Q: What is the target?

A: It is an MTH865-like family protein, or possibly one domain of it. Every structure and outcome here is a prediction, with no measured affinity behind it.

Q: Here is the target sequence: MSTEAELREEFITAFEDAEYPVTGQMDLVPALPKGPRTKFEAGGVSFSVMELASKLGSHADFPYEDVESLVDDIMDALREEDEI

The starting binder is an antibody Fv: VH: EVQLVQSGAEVKKPGESLKISCKGSGYTKTSDRAGWVRQMPGKGLEWMGYIKPDSSRIRYSEKFKVQVTISADKSISTAYLQWSSLKASDTAMYYCARWQYSSKDKEYSAVWGQGTLVTVSS VL: DIVMTQTPLSLSVTPGQPASISCRSSQSLLFFDGTSKLHWYLQKPGQSPQLLIYEASNRASGVPDRFSGSGSGTDFTLKISRVEAEDVGVYYCMQTNQTPWTFGQGTKVEIK

The predicted pose of the binder on its target:
Amino acid sequence: MSTEAELREEFITAFEDAEYPVTGQMDLVPALPKGPRTKFEAGGVSFSVMELASKLGSHADFPYEDVESLVDDIMDALREEDEI
Amino acid sequence: EVQLVQSGAEVKKPGESLKISCKGSGYTKTSDRAGWVRQMPGKGLEWMGYIKPDSSRIRYSEKFKVQVTISADKSISTAYLQWSSLKASDTAMYYCARWQYSSKDKEYSAVWGQGTLVTVSS
Amino acid sequence: DIVMTQTPLSLSVTPGQPASISCRSSQSLLFFDGTSKLHWYLQKPGQSPQLLIYEASNRASGVPDRFSGSGSGTDFTLKISRVEAEDVGVYYCMQTNQTPWTFGQGTKVEIK
């Protein structure tokens, strides 16, 4: 499994329990296992929730109706930021 | 630089279909959004919706969701706005726009087409 | 939907004098990273809208420095330090914090 595929699975697992539709960033925090301290790691790359929020920025497309579309935008943001 | 060119003005009758276009240079950013804004005569700007060309995800203003279809053909860098059955109340100027964010340059930009005047009258 | 309210709706300004336009949103436009997803557009007579200010306070490329934006969260202001004849038109604030994206009603600026 590639680094991107591993990160995608981690993001889906972390955010799938959020209450959809998600209308803003703060709606995601309750779903996180360690809240804002949650970290995501694969293949030598690591991101905190705060780093993801910063990278998501104007890539965000709120509201999100499902976890797949949210994670798609997170992955797109990371690619455009050259993080992965 | 992106430059958006819209199809020409239209004069239609109620009940007719219409598809107008907005052609830009090839966008490559996944954050790009191609969308439409209505301006009724003498009125303000109303956001109708957009499409993200790479993902084909479409967002509509609820007011327009049933009335129009937004689409894109990424291969020719063109976005479309389509009615299946026009009404007189659809008479307006229709602008396309492309909204972009460059995280590397920390820059948000918006480029607008010249507008397409649609007149619907019996 | 986030409602955007502009005041005043019309403004008549002597050339060379300042102008100030207020925009208030019904919900916070503040993003986690500290930016506000509030933008200002100018539509000159007979023209397409043009971006002036993005994310509350950043001037778009080519916009003169007499235009400035401020505010955060729900209350935003566009200022023109010295209004010129070319500045006439309708000014709109717009939020992109969530869809549907919404515009304010517009503020018409005229020279008297």

Where does it sit on the target?

A: With residues numbered sequentially along each chain, VH covers the target loop from Gly57 to Pro63 and an acidic stretch from Asp73 to Asp82. VL meets the same loop and the target's helical residues Gln25 and Ala53.

Q: Taking that design as the current lead, what does VL E55D do?

A: Glu55, in CDR-L2, only grazes target Ser58, and shortening it brings no predicted change. Aspartate makes no lasting contact, so there was probably little to lose.

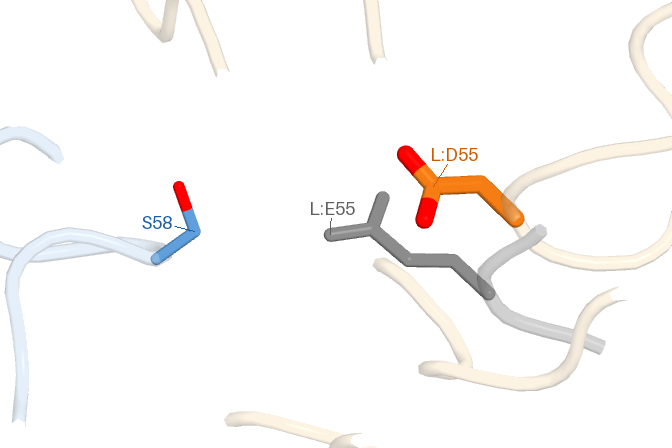
VL E55D beside target Ser58, with the old side chain in gray, the new one in orange and the target in blue. These views use one predicted model apiece and draw its polar contacts as dashes; the text follows the consensus of the predictions, so the two can differ.

Q: What about VH R59L?

A: Arg59, in CDR-H2, lies against target Asp61 and hydrogen-bonds to the backbone of Asp61 and Pro63. The predicted loss is large. The variant cannot be placed reliably on the target, so its contacts are unknown, but leucine's side chain cannot donate the hydrogen bonds that likely help anchor this loop.

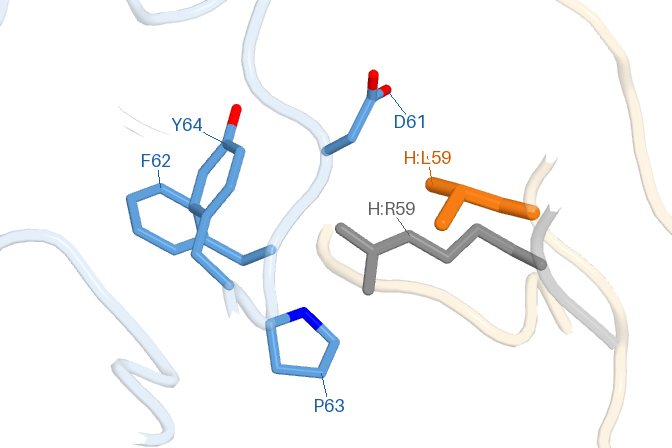
VH R59L with target Asp61, Phe62, Pro63 and Tyr64.

Q: How does VH Y101F fare?

A: Tyr101, in CDR-H3, rests on target Ser58, and the prediction holds steady without its hydroxyl. Phenylalanine keeps that packing, while VH Ser103 gains a hydrogen bond to Ser58 and VH Arg33 loses its bond to that residue's backbone. The hydroxyl appears dispensable.

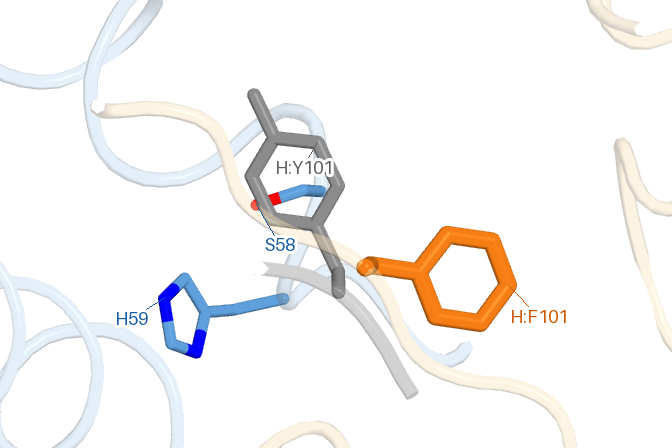
VH Y101F with target Ser58 and His59.

Q: And VH T30Y together with VL F32M?

A: Thr30, in CDR-H1, touches target Asp76 and hydrogen-bonds to Glu80. Phe32, in CDR-L1, lies against target Gln25 and Ala53. The pair comes out level with the current lead. Tyr30 touches Glu80 without the hydrogen bonds, while Met32 adds target Met50 and a backbone hydrogen bond to Gln25. The substitutions may offset each other, or each may matter little.

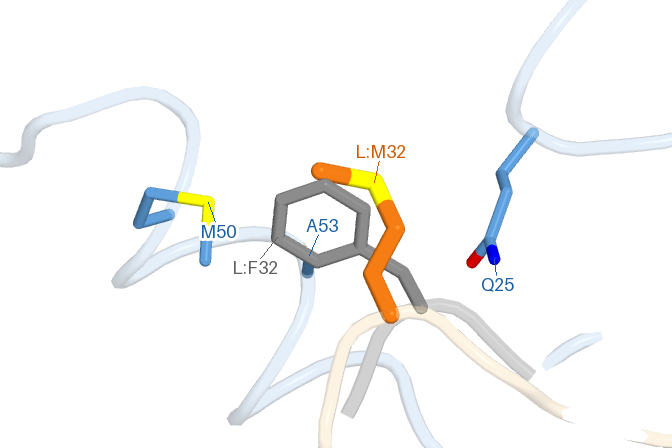
VL F32M with target Gln25, Met50 and Ala53.

Q: What happens with VH K104N?

A: Lys104, in CDR-H3, forms a salt bridge with target Asp82. Neither gain nor loss is predicted. Asparagine sits against target Glu81 and makes a backbone hydrogen bond to it, so the salt bridge seems replaceable.

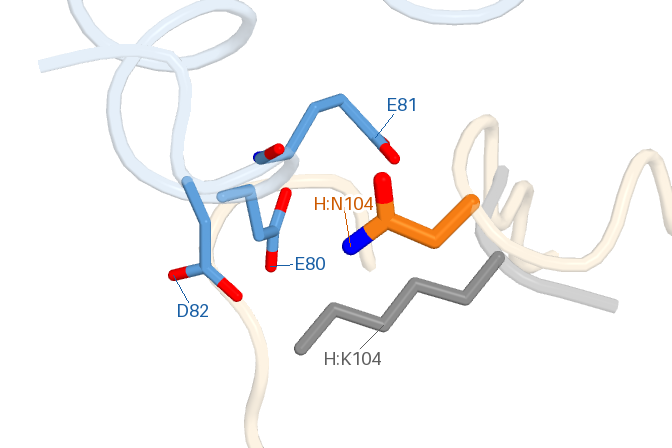
VH K104N with target Glu80, Glu81 and Asp82.

Q: What about VL E55Q?

A: Glu55 again starts with only a glancing contact to target Ser58, and the prediction is essentially unchanged. Glutamine hydrogen-bonds to Ser58, while VL Leu30 and Lys37 gain hydrogen bonds to target Gln25 and Gly57, respectively. Such bonds may only repay the cost of displacing water.

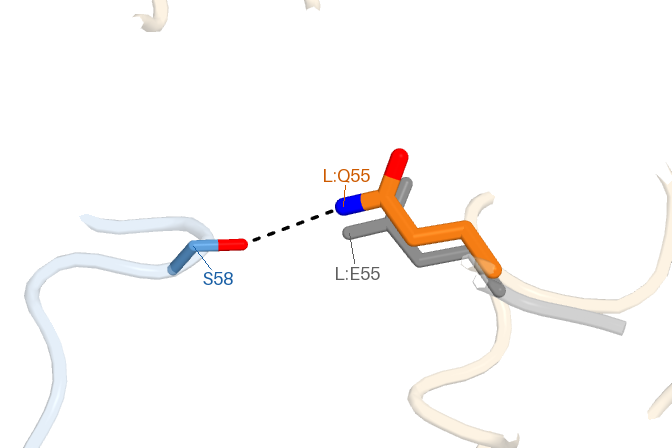
VL E55Q with target Ser58.

Q: Suppose VH R33F is combined with VH R59H?

A: Arg33, in CDR-H1, forms a salt bridge with target Asp61 and hydrogen-bonds to the backbone of Ser58, His59 and Ala60. Arg59 holds the target backbone at Asp61 and Pro63. This variant suffers a large predicted loss, and no dependable binding arrangement emerges. Neither ring reproduces arginine's reach and charge, a likely cause. Since replacing Arg59 alone can be as damaging, Arg33's share is uncertain.

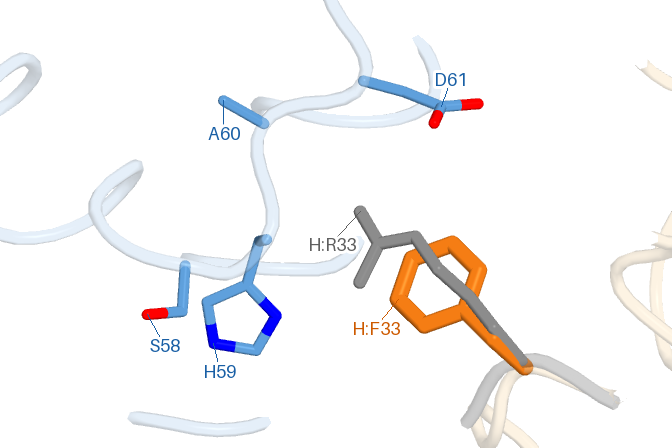
VH R33F, overlaid on the current lead's pose, with target Ser58, His59, Ala60 and Asp61.

Q: How about VH R57K?

A: Arg57, in CDR-H2, forms salt bridges with target Asp61 and Asp73 and hydrogen-bonds to the Ser69 backbone. The predicted result is a tie. Lysine pairs with target Asp73 and Asp76, although some contacts elsewhere lapse and VH Asp54 approaches the like-charged target Glu80. This acidic patch seems to offer a positive side chain alternative partners.

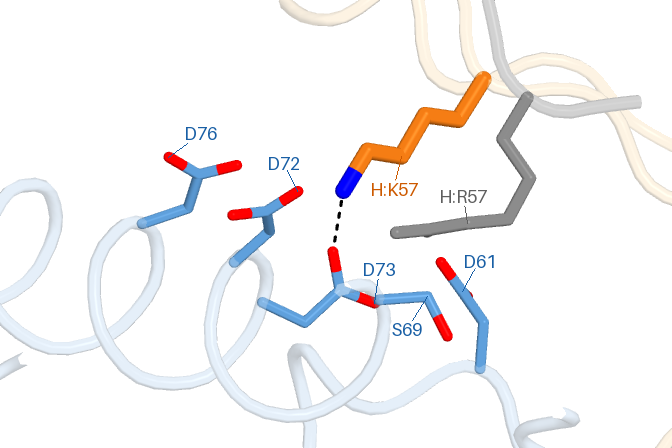
VH R57K with target Asp61, Ser69, Asp73 and Asp76.

Q: What does VL F32I do?

A: Phe32 contacts target Gln25 and Ala53, and exchanging it leaves the prediction about where it was. Isoleucine keeps those contacts and adds target Met26, while VH Lys104 loses its salt bridge. An aliphatic side chain apparently serves as well as the ring.

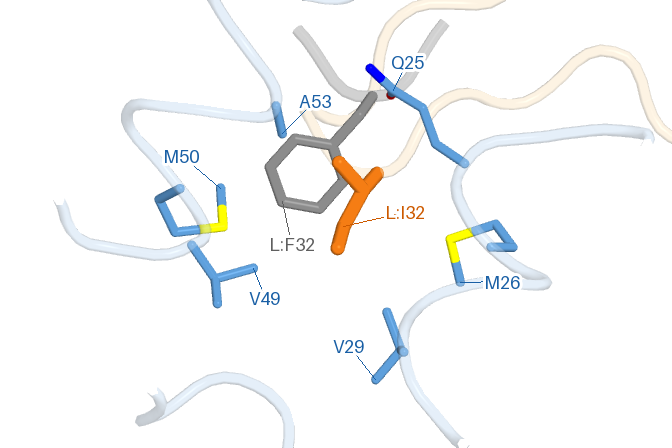
VL F32I with target Gln25, Met26, Val29 and Ala53.

Q: And its neighbor, VL F31Q?

A: Phe31, in CDR-L1, lies against target Gln25 and Gly57. Here there is a predicted gain, and the variant becomes the current lead. Glutamine touches Gln25 and hydrogen-bonds to it, VL Phe32 now reaches target Pro36 and Val49, and VL Lys37 bonds to the Gly57 backbone. VH Thr30 gives up a hydrogen bond, and VH Lys52 and Lys104 lose salt bridges. The slimmer, polar side chain may let CDR-L1 settle more favorably.

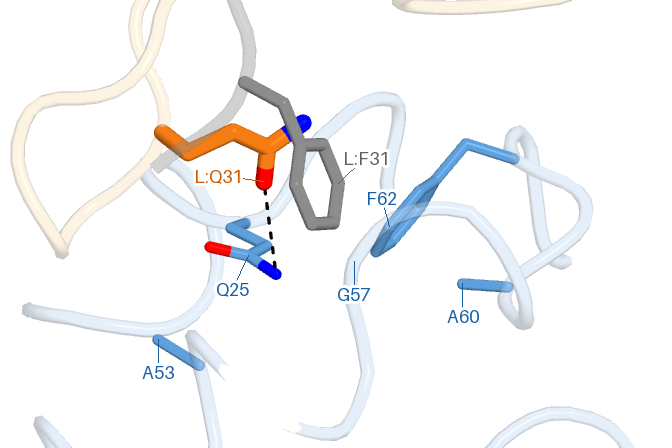
VL F31Q with target Gln25, Ala53, Gly57 and Phe62.

Q: With Gln31 in place, what about VH S103K plus VL F32L?

A: Ser103, in CDR-H3, hydrogen-bonds to target Glu81. Phe32 now contacts target Met26, Val29, Pro36, Val49 and Ala53, with a backbone hydrogen bond to Gln25. The pair yields a large predicted gain, so both substitutions join the current lead.

Lys103 lies against target Ser54 and Glu81, hydrogen-bonding to Ser54 and, through its backbone, to Glu81. Leu32 keeps the Gln25 bond and sits against Gln25, Met26, Val29 and Ala53. VH Tyr101 gains contact with target His59, and VH Lys104 with Glu81, though VL Lys37 loses its Gly57 bond. Lysine's length and charge plausibly suit this acidic edge, and leucine the hydrophobic patch, but their contributions cannot be separated.

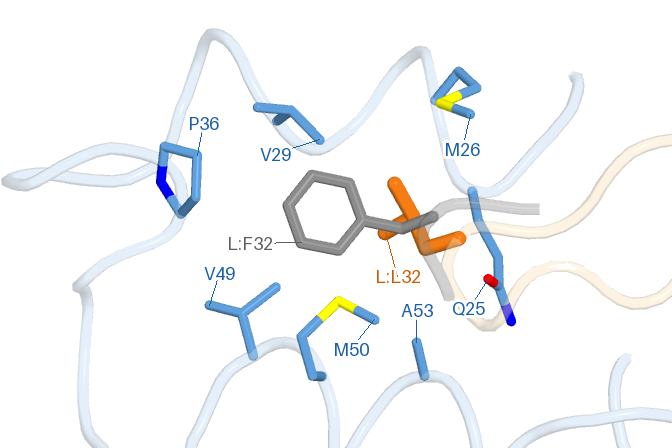
VL F32L with target Gln25, Met26, Val29, Pro36, Val49 and Ala53.

Q: What follows from VH K103T with VL K37R?

A: Lys103 spans target Ser54 and Glu81, and Lys37, in CDR-L1, touches target Ser58. The outcome is a predicted loss. Threonine hydrogen-bonds to Glu81 but misses Ser54, while Arg37 bonds to the target's Gly57 backbone. VH Tyr101 loses His59, and VH Lys104 its backbone bond to Glu81. Shorter reach at position 103 may be responsible, though Arg37 could contribute.

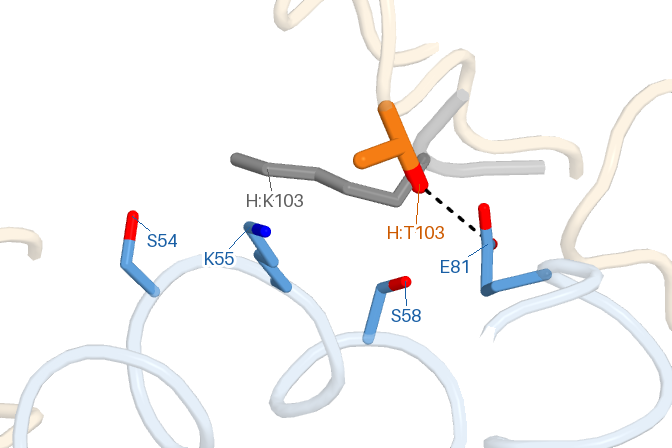
VH K103T with target Ser54, Lys55, Ser58 and Glu81.

Q: And VH K103V alone?

A: Replacing the same link between target Ser54 and Glu81 again gives a predicted loss. Valine touches target Lys55 and Glu81 without hydrogen bonds, VH Tyr101 leaves His59, and VH Lys104 leaves Glu81. This isolates position 103 and suggests that lysine's long, charged side chain helps seat the surrounding CDR-H3.

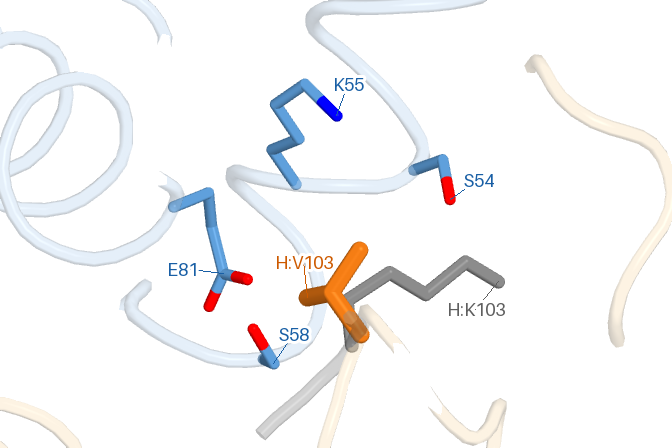
VH K103V with target Ser54, Lys55, Ser58 and Glu81.

Q: How do VL D33L and VL K37Y do together?

A: In CDR-L1, Asp33 touches target Ser54, and Lys37 target Ser58. The variant is predicted to be on a par with the current lead, which stays. Leu33 spreads over target Met50, Ala53 and Ser54, Tyr37 meets target Gly57, and VH Ser31 and VL Gln31 gain hydrogen bonds. The contacts do not explain why no gain follows.

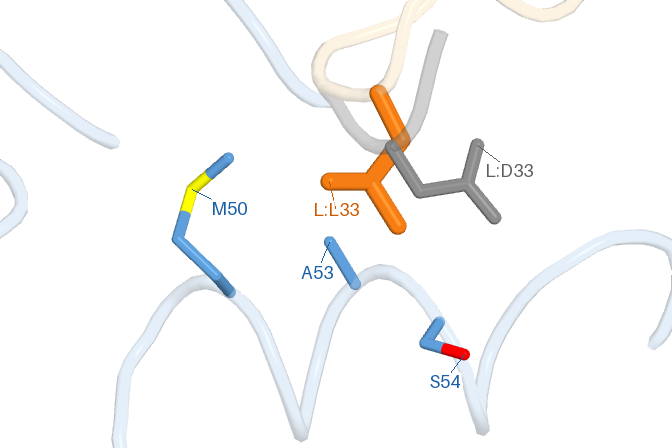
VL D33L with target Met50, Ala53 and Ser54.

Q: What about VH Y101L?

A: Tyr101 now lies across target Gly57, Ser58 and His59. A loss is predicted. Leucine keeps only Ser58, adding a backbone hydrogen bond there, while VH Ser102 bonds to target Glu81. Since phenylalanine is tolerated in the starting design, a flat ring probably covers this loop better than a branched side chain.

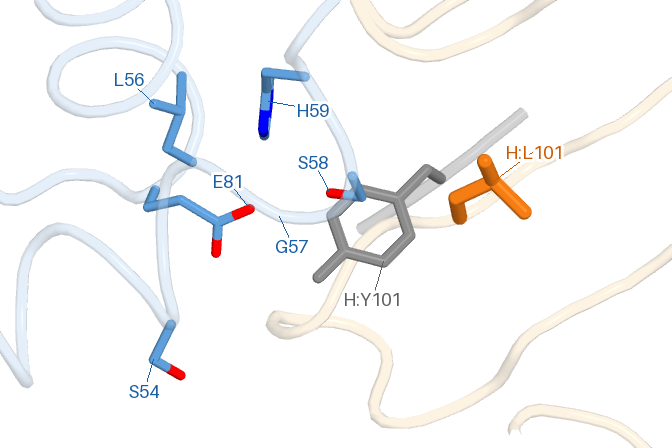
VH Y101L with target Gly57, Ser58, His59 and Glu81.

Q: And VH S31R with VL D33Y?

A: Ser31, in CDR-H1, touches target His59 and hydrogen-bonds to Glu80 through both backbone and side chain. Asp33 touches target Ser54. Together the substitutions cause a large predicted loss. Arg31 contacts target Ser58 and His59 and forms a salt bridge with Glu81, but the Glu80 bonds vanish. Tyr33 covers target Gln25, Ala53, Ser54 and Gly57. VH Lys103 loses its hydrogen bonds to Ser54 and Glu81, and VH Tyr101 loses His59. Either bulky newcomer, or both, may be crowding CDR-H3 away from its partners.

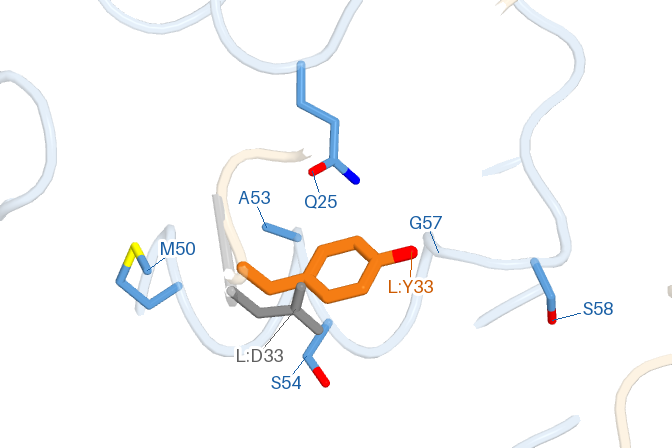
VL D33Y with target Gln25, Ala53, Ser54 and Gly57.

Q: Which design ranks highest overall?

A: The one carrying VH S103K, VL F31Q and VL F32L, a large predicted gain over the start with a confidently modelled interface: VH: EVQLVQSGAEVKKPGESLKISCKGSGYTKTSDRAGWVRQMPGKGLEWMGYIKPDSSRIRYSEKFKVQVTISADKSISTAYLQWSSLKASDTAMYYCARWQYSKKDKEYSAVWGQGTLVTVSS VL: DIVMTQTPLSLSVTPGQPASISCRSSQSLLQLDGTSKLHWYLQKPGQSPQLLIYEASNRASGVPDRFSGSGSGTDFTLKISRVEAEDVGVYYCMQTNQTPWTFGQGTKVEIK

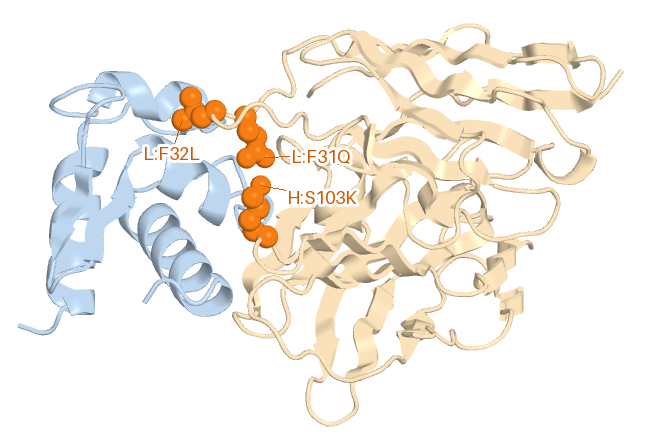
The whole complex, with the target in pale blue, the binder in pale orange and the side chains that differ from the start as orange spheres.

Q: What does this target want from a binder?

A: The predictions favor positive, hydrogen-bond-donating side chains around target Asp61, its neighboring backbone and Asp73. VH Arg33, Lys52, Arg57 and Arg59 supply them, with the clearest evidence for Arg59 and room for lysine at 57. In CDR-H3 they favor an aromatic ring at 101 and a lysine at 103 that spans target Ser54 and Glu81. In VL they favor glutamine at 31 beside target Gln25 and a hydrophobic residue such as leucine at 32.

They disfavor stripping arginine from VH 59, short branched residues at VH 103, leucine at VH 101, and enlarging VH 31 and VL 33 together. Extra contacts at the rim often bring no predicted gain, and appear costly when they displace existing hydrogen bonds.